Biochemist: The target is a polyketide cyclase from Oxalobacteraceae: MSDTTTLKETATAFLRLTAGGQVDDAFARYAAPGFRHHNPYFAADVATLRAAMKENAVRFPHMVYEVQRAIAEGPLVAVHARAVMEEGGMELATVHILRFEEGRIAEMWDIAQAAPVPMANRDGMF

The starting design is a 65-residue minibinder: DAIELTYRNIQYLERQLEKMEKELEEAEEAGESDASIMVILYFIRILQSELQQVEQRYAMLLRNQ

How does it sit on the target?

Structural biologist: It uses two helices. On the first, Asn9 hydrogen-bonds to the backbone of the target loop at Val117 and Pro118, while Leu5, Arg8 and Tyr12 rest along that loop. On the second, Phe43 meets target Phe60, Met85 and Met90, and Tyr42 lies against target Tyr41 and Phe42. Salt bridges link binder Lys19 to target Glu86, and binder Glu23 and Glu32 to target Arg59. All structures and binding changes here come from a prediction model's assessment of each interface, not from measurement.

Biochemist: What happens with Ile40Val and Gln52Ser, both on the second helix?

Structural biologist: Predicted binding is about the same, so the starting design remains the parent sequence. Valine is a carbon shorter than isoleucine but still reaches target Arg59, and binder position 52 has no lasting contact with either side chain.

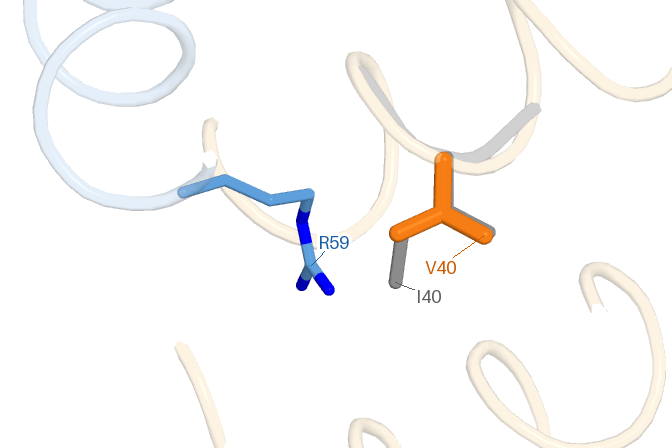
Ile40Val beside target Arg59, with the old side chain in gray, the new one in orange and the target in blue. These views use one predicted model apiece and draw its polar contacts as dashes; a bond that most other predictions lack is treated as absent in the text.

Biochemist: And Arg8Ile with Ala35His?

Structural biologist: That variant is a poorer predicted binder. Ile8 still touches target Pro118, while the bulkier His35 trades target Glu55 for Thr48. Binder Asn9 picks up target Pro116 but loses its hydrogen bond to Pro118, and binder Leu5 leaves target Ala120. A looser hold on that loop may be the cost, though either substitution could cause it.

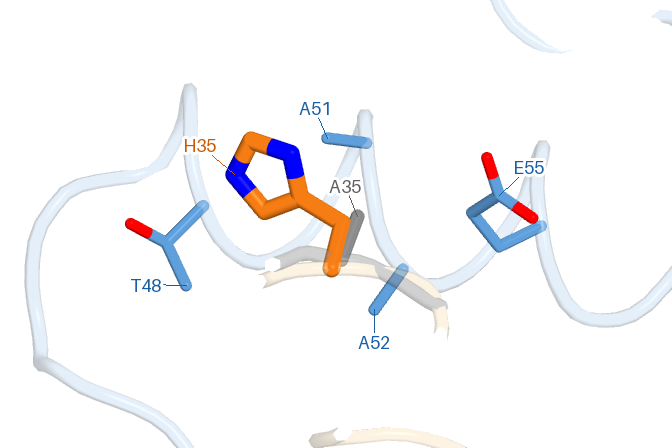
Ala35His with target Thr48, Ala51, Ala52 and Glu55.

Biochemist: What about Glu23Tyr and Met38Gly?

Structural biologist: They give a better predicted binder, which becomes the parent sequence. On the first helix, position 23 gives up its salt bridge to target Arg59, and the tyrosine instead lies against target Glu86 and hydrogen-bonds to it. Binder Gln16 also engages target Gly88 and Gly89. On the second helix, Gly38 only grazes target Phe42, where methionine was packed. The new loop contacts plausibly outweigh that loss.

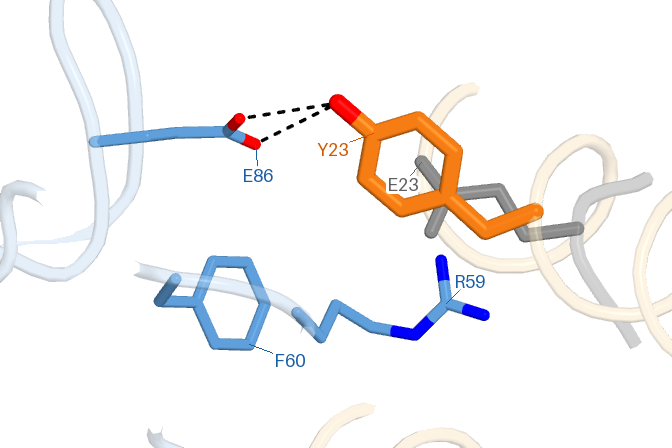
Glu23Tyr with target Arg59, Phe60 and Glu86.

Biochemist: From there, how do Glu32Arg and Phe43Asn fare?

Structural biologist: The result is a far poorer predicted binder. Arg32, in the binder's connecting loop, switches its salt bridge from target Arg59 to Glu55. Asn43 keeps target Met90 but loses Phe60 and Met85. A small polar amide probably suits this hydrophobic patch badly, although the charge reversal may contribute.

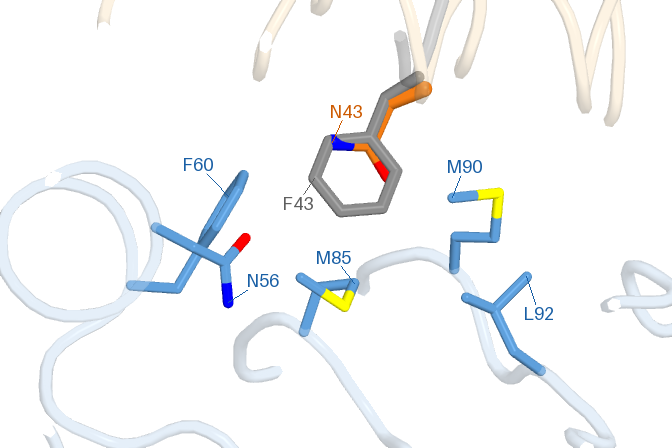
Phe43Asn among target Asn56, Phe60, Met85, Met90 and Leu92.

Biochemist: What do Ser36Gln and Arg45Ile do on the second helix?

Structural biologist: They also make a much poorer predicted binder. Both positions keep their partners, target Glu55 and Tyr41 respectively. Elsewhere, binder Gln16 loses its hydrogen bond to the backbone of target Gly88, and binder Ala35 slips off target Glu55. These shifts don't readily explain so large a drop.

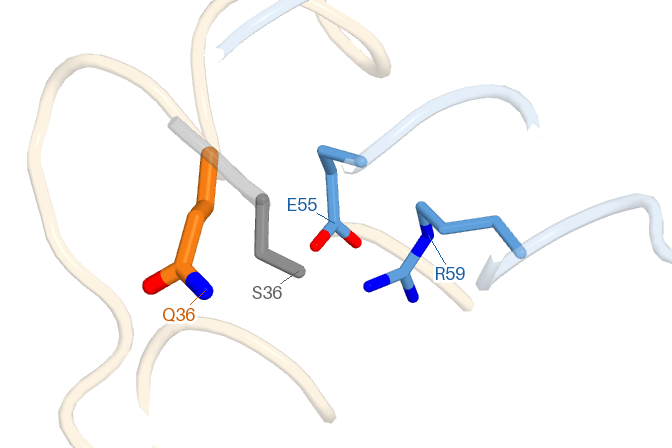
Ser36Gln beside target Glu55 and Arg59.

Biochemist: How about Met20Tyr together with Phe43Tyr?

Structural biologist: This is a better predicted binder, and both substitutions carry forward. Tyr20, on the first helix, keeps the contact with target Phe60 and adds Met90. Tyr43 retains the ring's hydrophobic partners, reaches target Leu92 and hydrogen-bonds to target Asn56. Tyrosine seems to fit a greasy patch with a polar rim, even though binder Gln16 lets go of target Gly88 and Gly89.

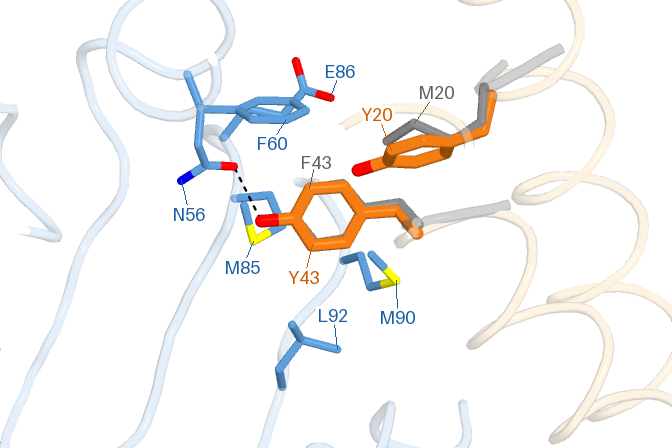
Met20Tyr and Phe43Tyr with target Asn56, Phe60, Met85, Met90 and Leu92.

Biochemist: What comes of Tyr12Trp and Leu13Phe on the first helix?

Structural biologist: A better predicted binder, which takes over as the parent sequence. Tyr12 touched only target Val117, whereas the larger tryptophan also spans Gly89 and Pro116 and hydrogen-bonds to the Ala115 backbone. Leu13 had no stable partner, but Phe13 covers target Ala114, Ala115 and Pro116. Broad rings stack well on proline and exposed backbone, which may explain the pair's gain.

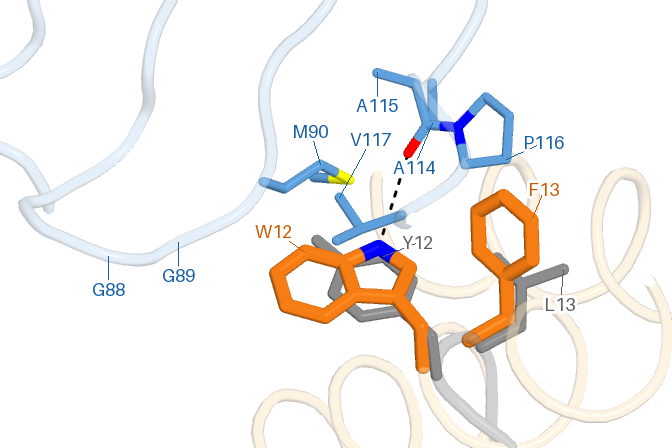
Tyr12Trp and Leu13Phe with target Gly89 and the stretch from Ala114 to Val117.

Biochemist: Suppose Trp12Tyr reverses one of those, alongside Ser36Ala?

Structural biologist: It is a comparable predicted binder, and the parent sequence stays. Tyr12 falls back to target Val117 alone, while Ala36 still touches target Glu55. Tryptophan's extra contacts may therefore be dispensable with Phe13 present, unless the alanine compensates for them.

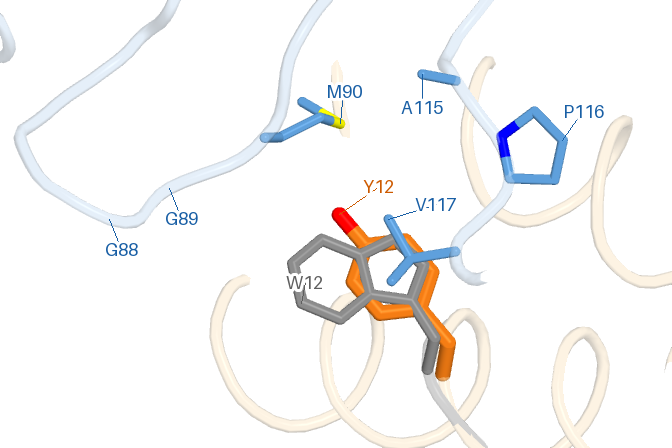
Trp12Tyr near target Gly89, Ala115, Pro116 and Val117.

Biochemist: And Asn9Leu with Glu50Val?

Structural biologist: That pair yields a far poorer predicted binder. Leu9 lies along target Pro116 to Pro118, but its side chain cannot make asparagine's hydrogen bonds to their backbone. On the second helix, Glu50 was hydrogen-bonded to the backbone of target Ala114, and valine loses that contact altogether. Binder Trp12 and Phe13 shed loop contacts too. I infer that this stretch of backbone needs polar partners.

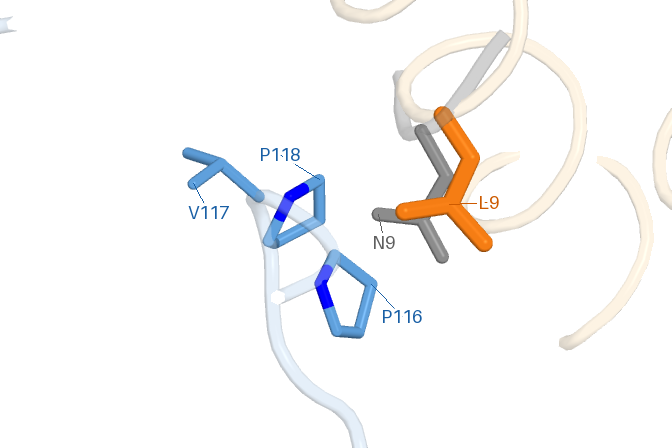
Asn9Leu beside target Pro116, Val117 and Pro118.

Biochemist: What if Leu47His accompanies Glu50Ala?

Structural biologist: Then the variant is a poorer predicted binder. His47 keeps target Met90 and adds Ala114, but Ala50 hardly reaches Ala114 and the hydrogen bond there disappears. Either that missing bond or a polar ring beside the methionine could be responsible.

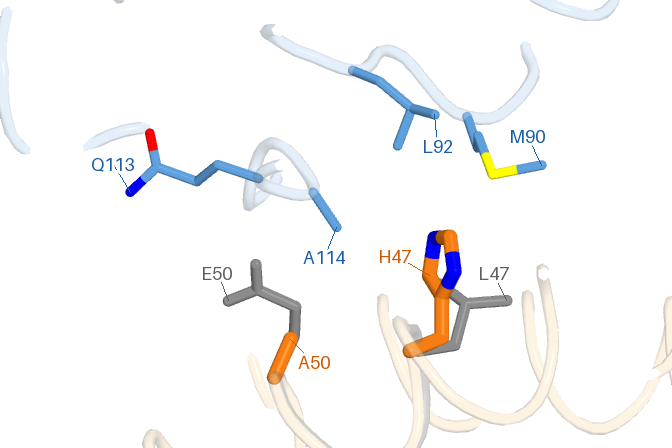
Leu47His and Glu50Ala with target Met90, Leu92, Gln113 and Ala114.

Biochemist: How does Ala27Met do with Arg45Ile?

Structural biologist: Predicted binding is essentially unchanged, so neither is kept. Met27, on the first helix, settles against target Arg59, which alanine only brushed, and Ile45 still meets target Tyr41. That points toward Ser36Gln as the trouble in the earlier Arg45Ile variant, though the parent sequence and accompanying substitution both differ.

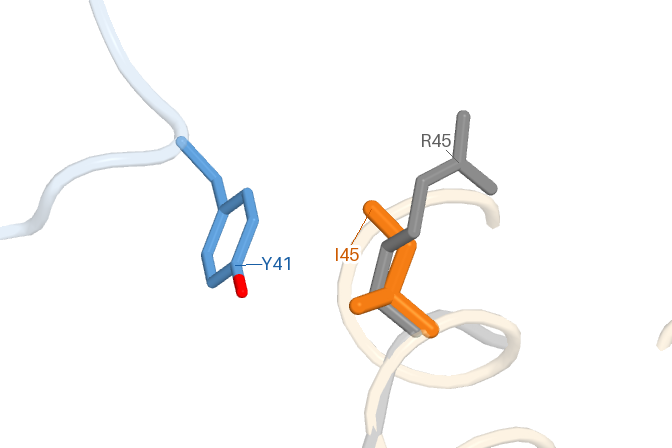
Arg45Ile beside target Tyr41.

Biochemist: What is the effect of Phe13Met and Tyr42Ser?

Structural biologist: Together they make a poorer predicted binder. Met13 holds target Pro116 but loses Ala114 and Ala115, and neighboring binder Trp12 loses its hydrogen bond to the target backbone. Ser42 still touches target Tyr41 and Phe42, but has much less surface to offer. Removing either ring could matter.

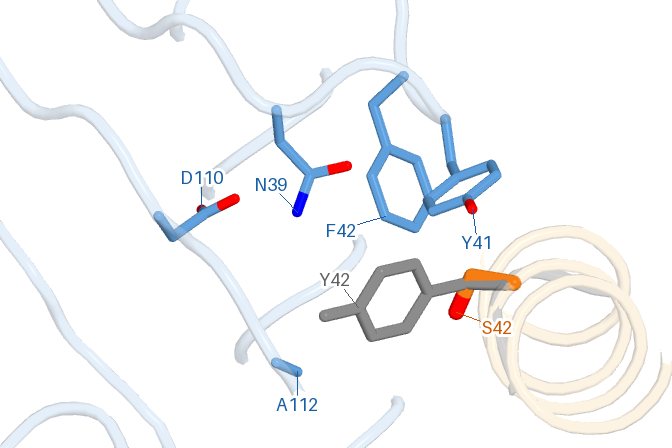
Tyr42Ser with target Asn39, Tyr41, Phe42, Asp110 and Ala112.

Biochemist: And Trp12Phe plus Glu50Leu?

Structural biologist: This one is a much poorer predicted binder. Phe12 touches only target Val117, and Leu50 rests on target Ala114 without a hydrogen bond. Binder Asn9 loses its bonds to the loop backbone as well. Tyrosine at position 12 was tolerated with similarly reduced contacts, so I suspect the loss of Glu50, although it is never substituted alone.

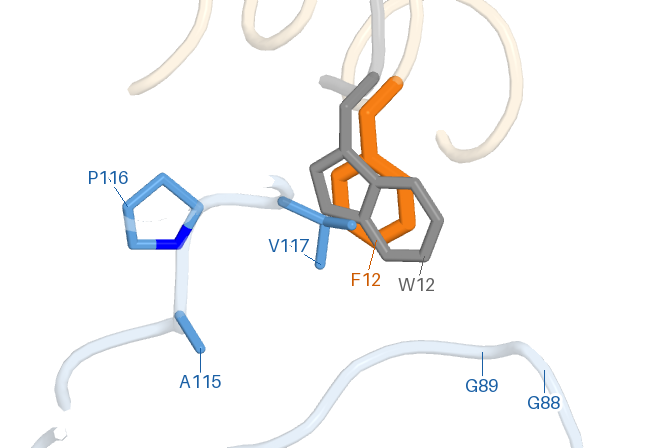
Trp12Phe near target Gly88, Gly89, Ala115, Pro116 and Val117.

Biochemist: What about Gln16Asn and Tyr20Ser on the first helix?

Structural biologist: The variant comes out as a poorer predicted binder. Position 16 only skims target Gly89 and Met90 with either amide, whereas Ser20 gives up the tyrosine's contacts with target Phe60 and Met90. Uncovering that hydrophobic surface is the likelier cause.

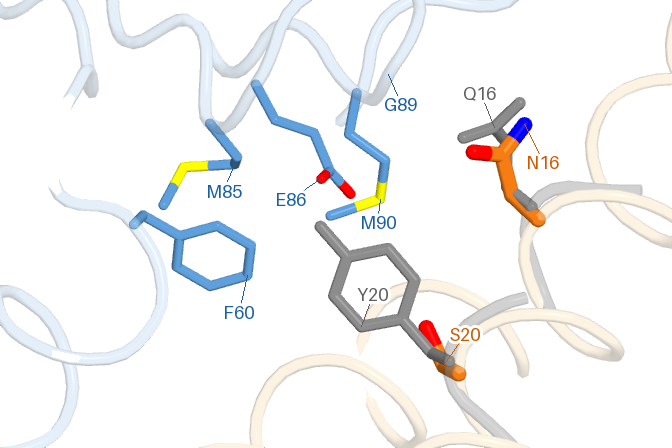
Gln16Asn and Tyr20Ser with target Phe60, Met85, Glu86, Gly89 and Met90.

Biochemist: How do Ala35Tyr and Tyr43His compare with the parent sequence?

Structural biologist: They produce a poorer predicted binder. His43 keeps target Met85 and Met90 but loses Phe60, Leu92 and the hydrogen bond to Asn56, suggesting that its ring is too small or too polar. Tyr35 shifts from target Glu55 to Thr48, as histidine did there, so bulk at position 35 may also hurt.

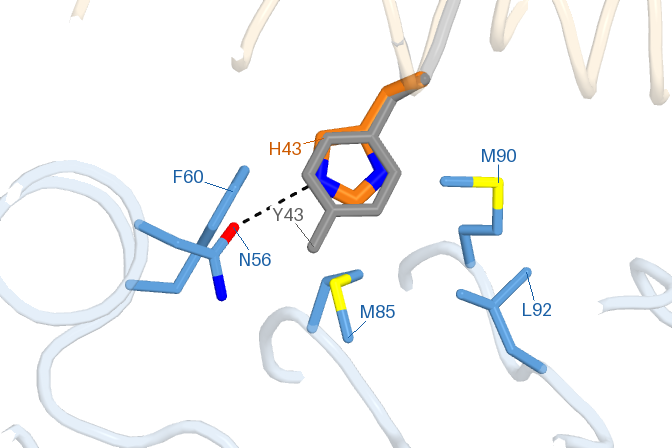
Tyr43His among target Asn56, Phe60, Met85, Met90 and Leu92.

Biochemist: And Tyr20Phe with Leu47Phe?

Structural biologist: That is a poorer predicted binder too. Phe20 keeps target Phe60 and swaps Met90 for Met85, while Phe47 keeps target Met90 and adds Ala114. Binder Trp12, Phe13 and Gln16 gain contact with Met90 as binder Tyr43 loses it. The rearranged packing may fit less well, but the contacts give no clear explanation.

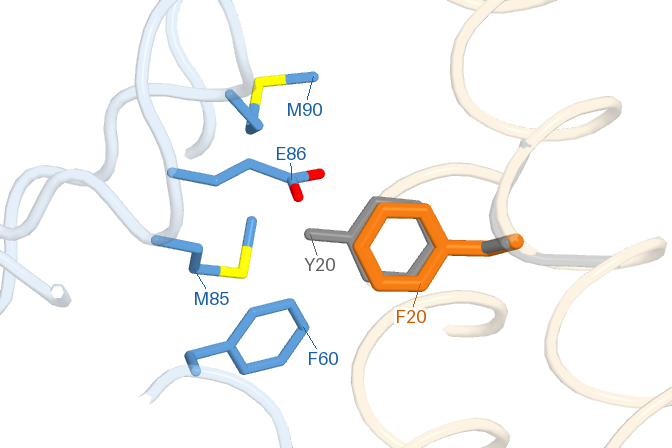
Tyr20Phe with target Phe60, Met85, Glu86 and Met90.

Biochemist: Which design is best overall?

Structural biologist: The one carrying Tyr12Trp, Leu13Phe, Met20Tyr, Glu23Tyr, Met38Gly and Phe43Tyr. It is a far better predicted binder than the starting design, and its interface is modelled with confidence.

Its sequence is: DAIELTYRNIQWFERQLEKYEKYLEEAEEAGESDASIGVILYYIRILQSELQQVEQRYAMLLRNQ

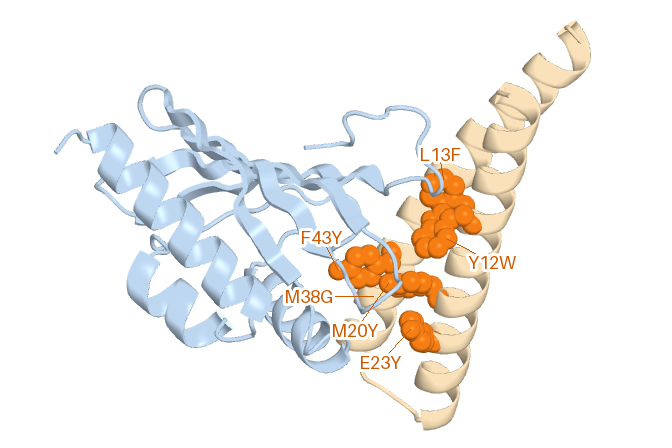
The whole final complex, with the target in pale blue, the binder in pale orange and side chains that differ from the start as orange spheres.

Biochemist: So what does this target want from a binder?

Structural biologist: The predictions favor aromatic cover in two places. Binder Tyr20 and Tyr43, supported by Leu47, cover the target patch around Phe60, Met85 and Met90, with Tyr43 also bonding to target Asn56. Binder Phe13, with tryptophan or tyrosine at position 12, lies along target Ala114 to Val117. They also favor polar partners for the backbone in that region, namely binder Asn9 and Glu50. Around these, binder Lys19 and Tyr23 engage target Glu86, binder Glu32 pairs with target Arg59, and binder Tyr42 meets target Tyr41 and Phe42.

Because the substitutions come in pairs, single-position preferences remain inferences. Still, the predictions argue against hydrophobic replacements at binder positions 9 and 50, small polar residues at 20 and 43, removing the rings at 13 and 42, and added bulk at 35 or 36.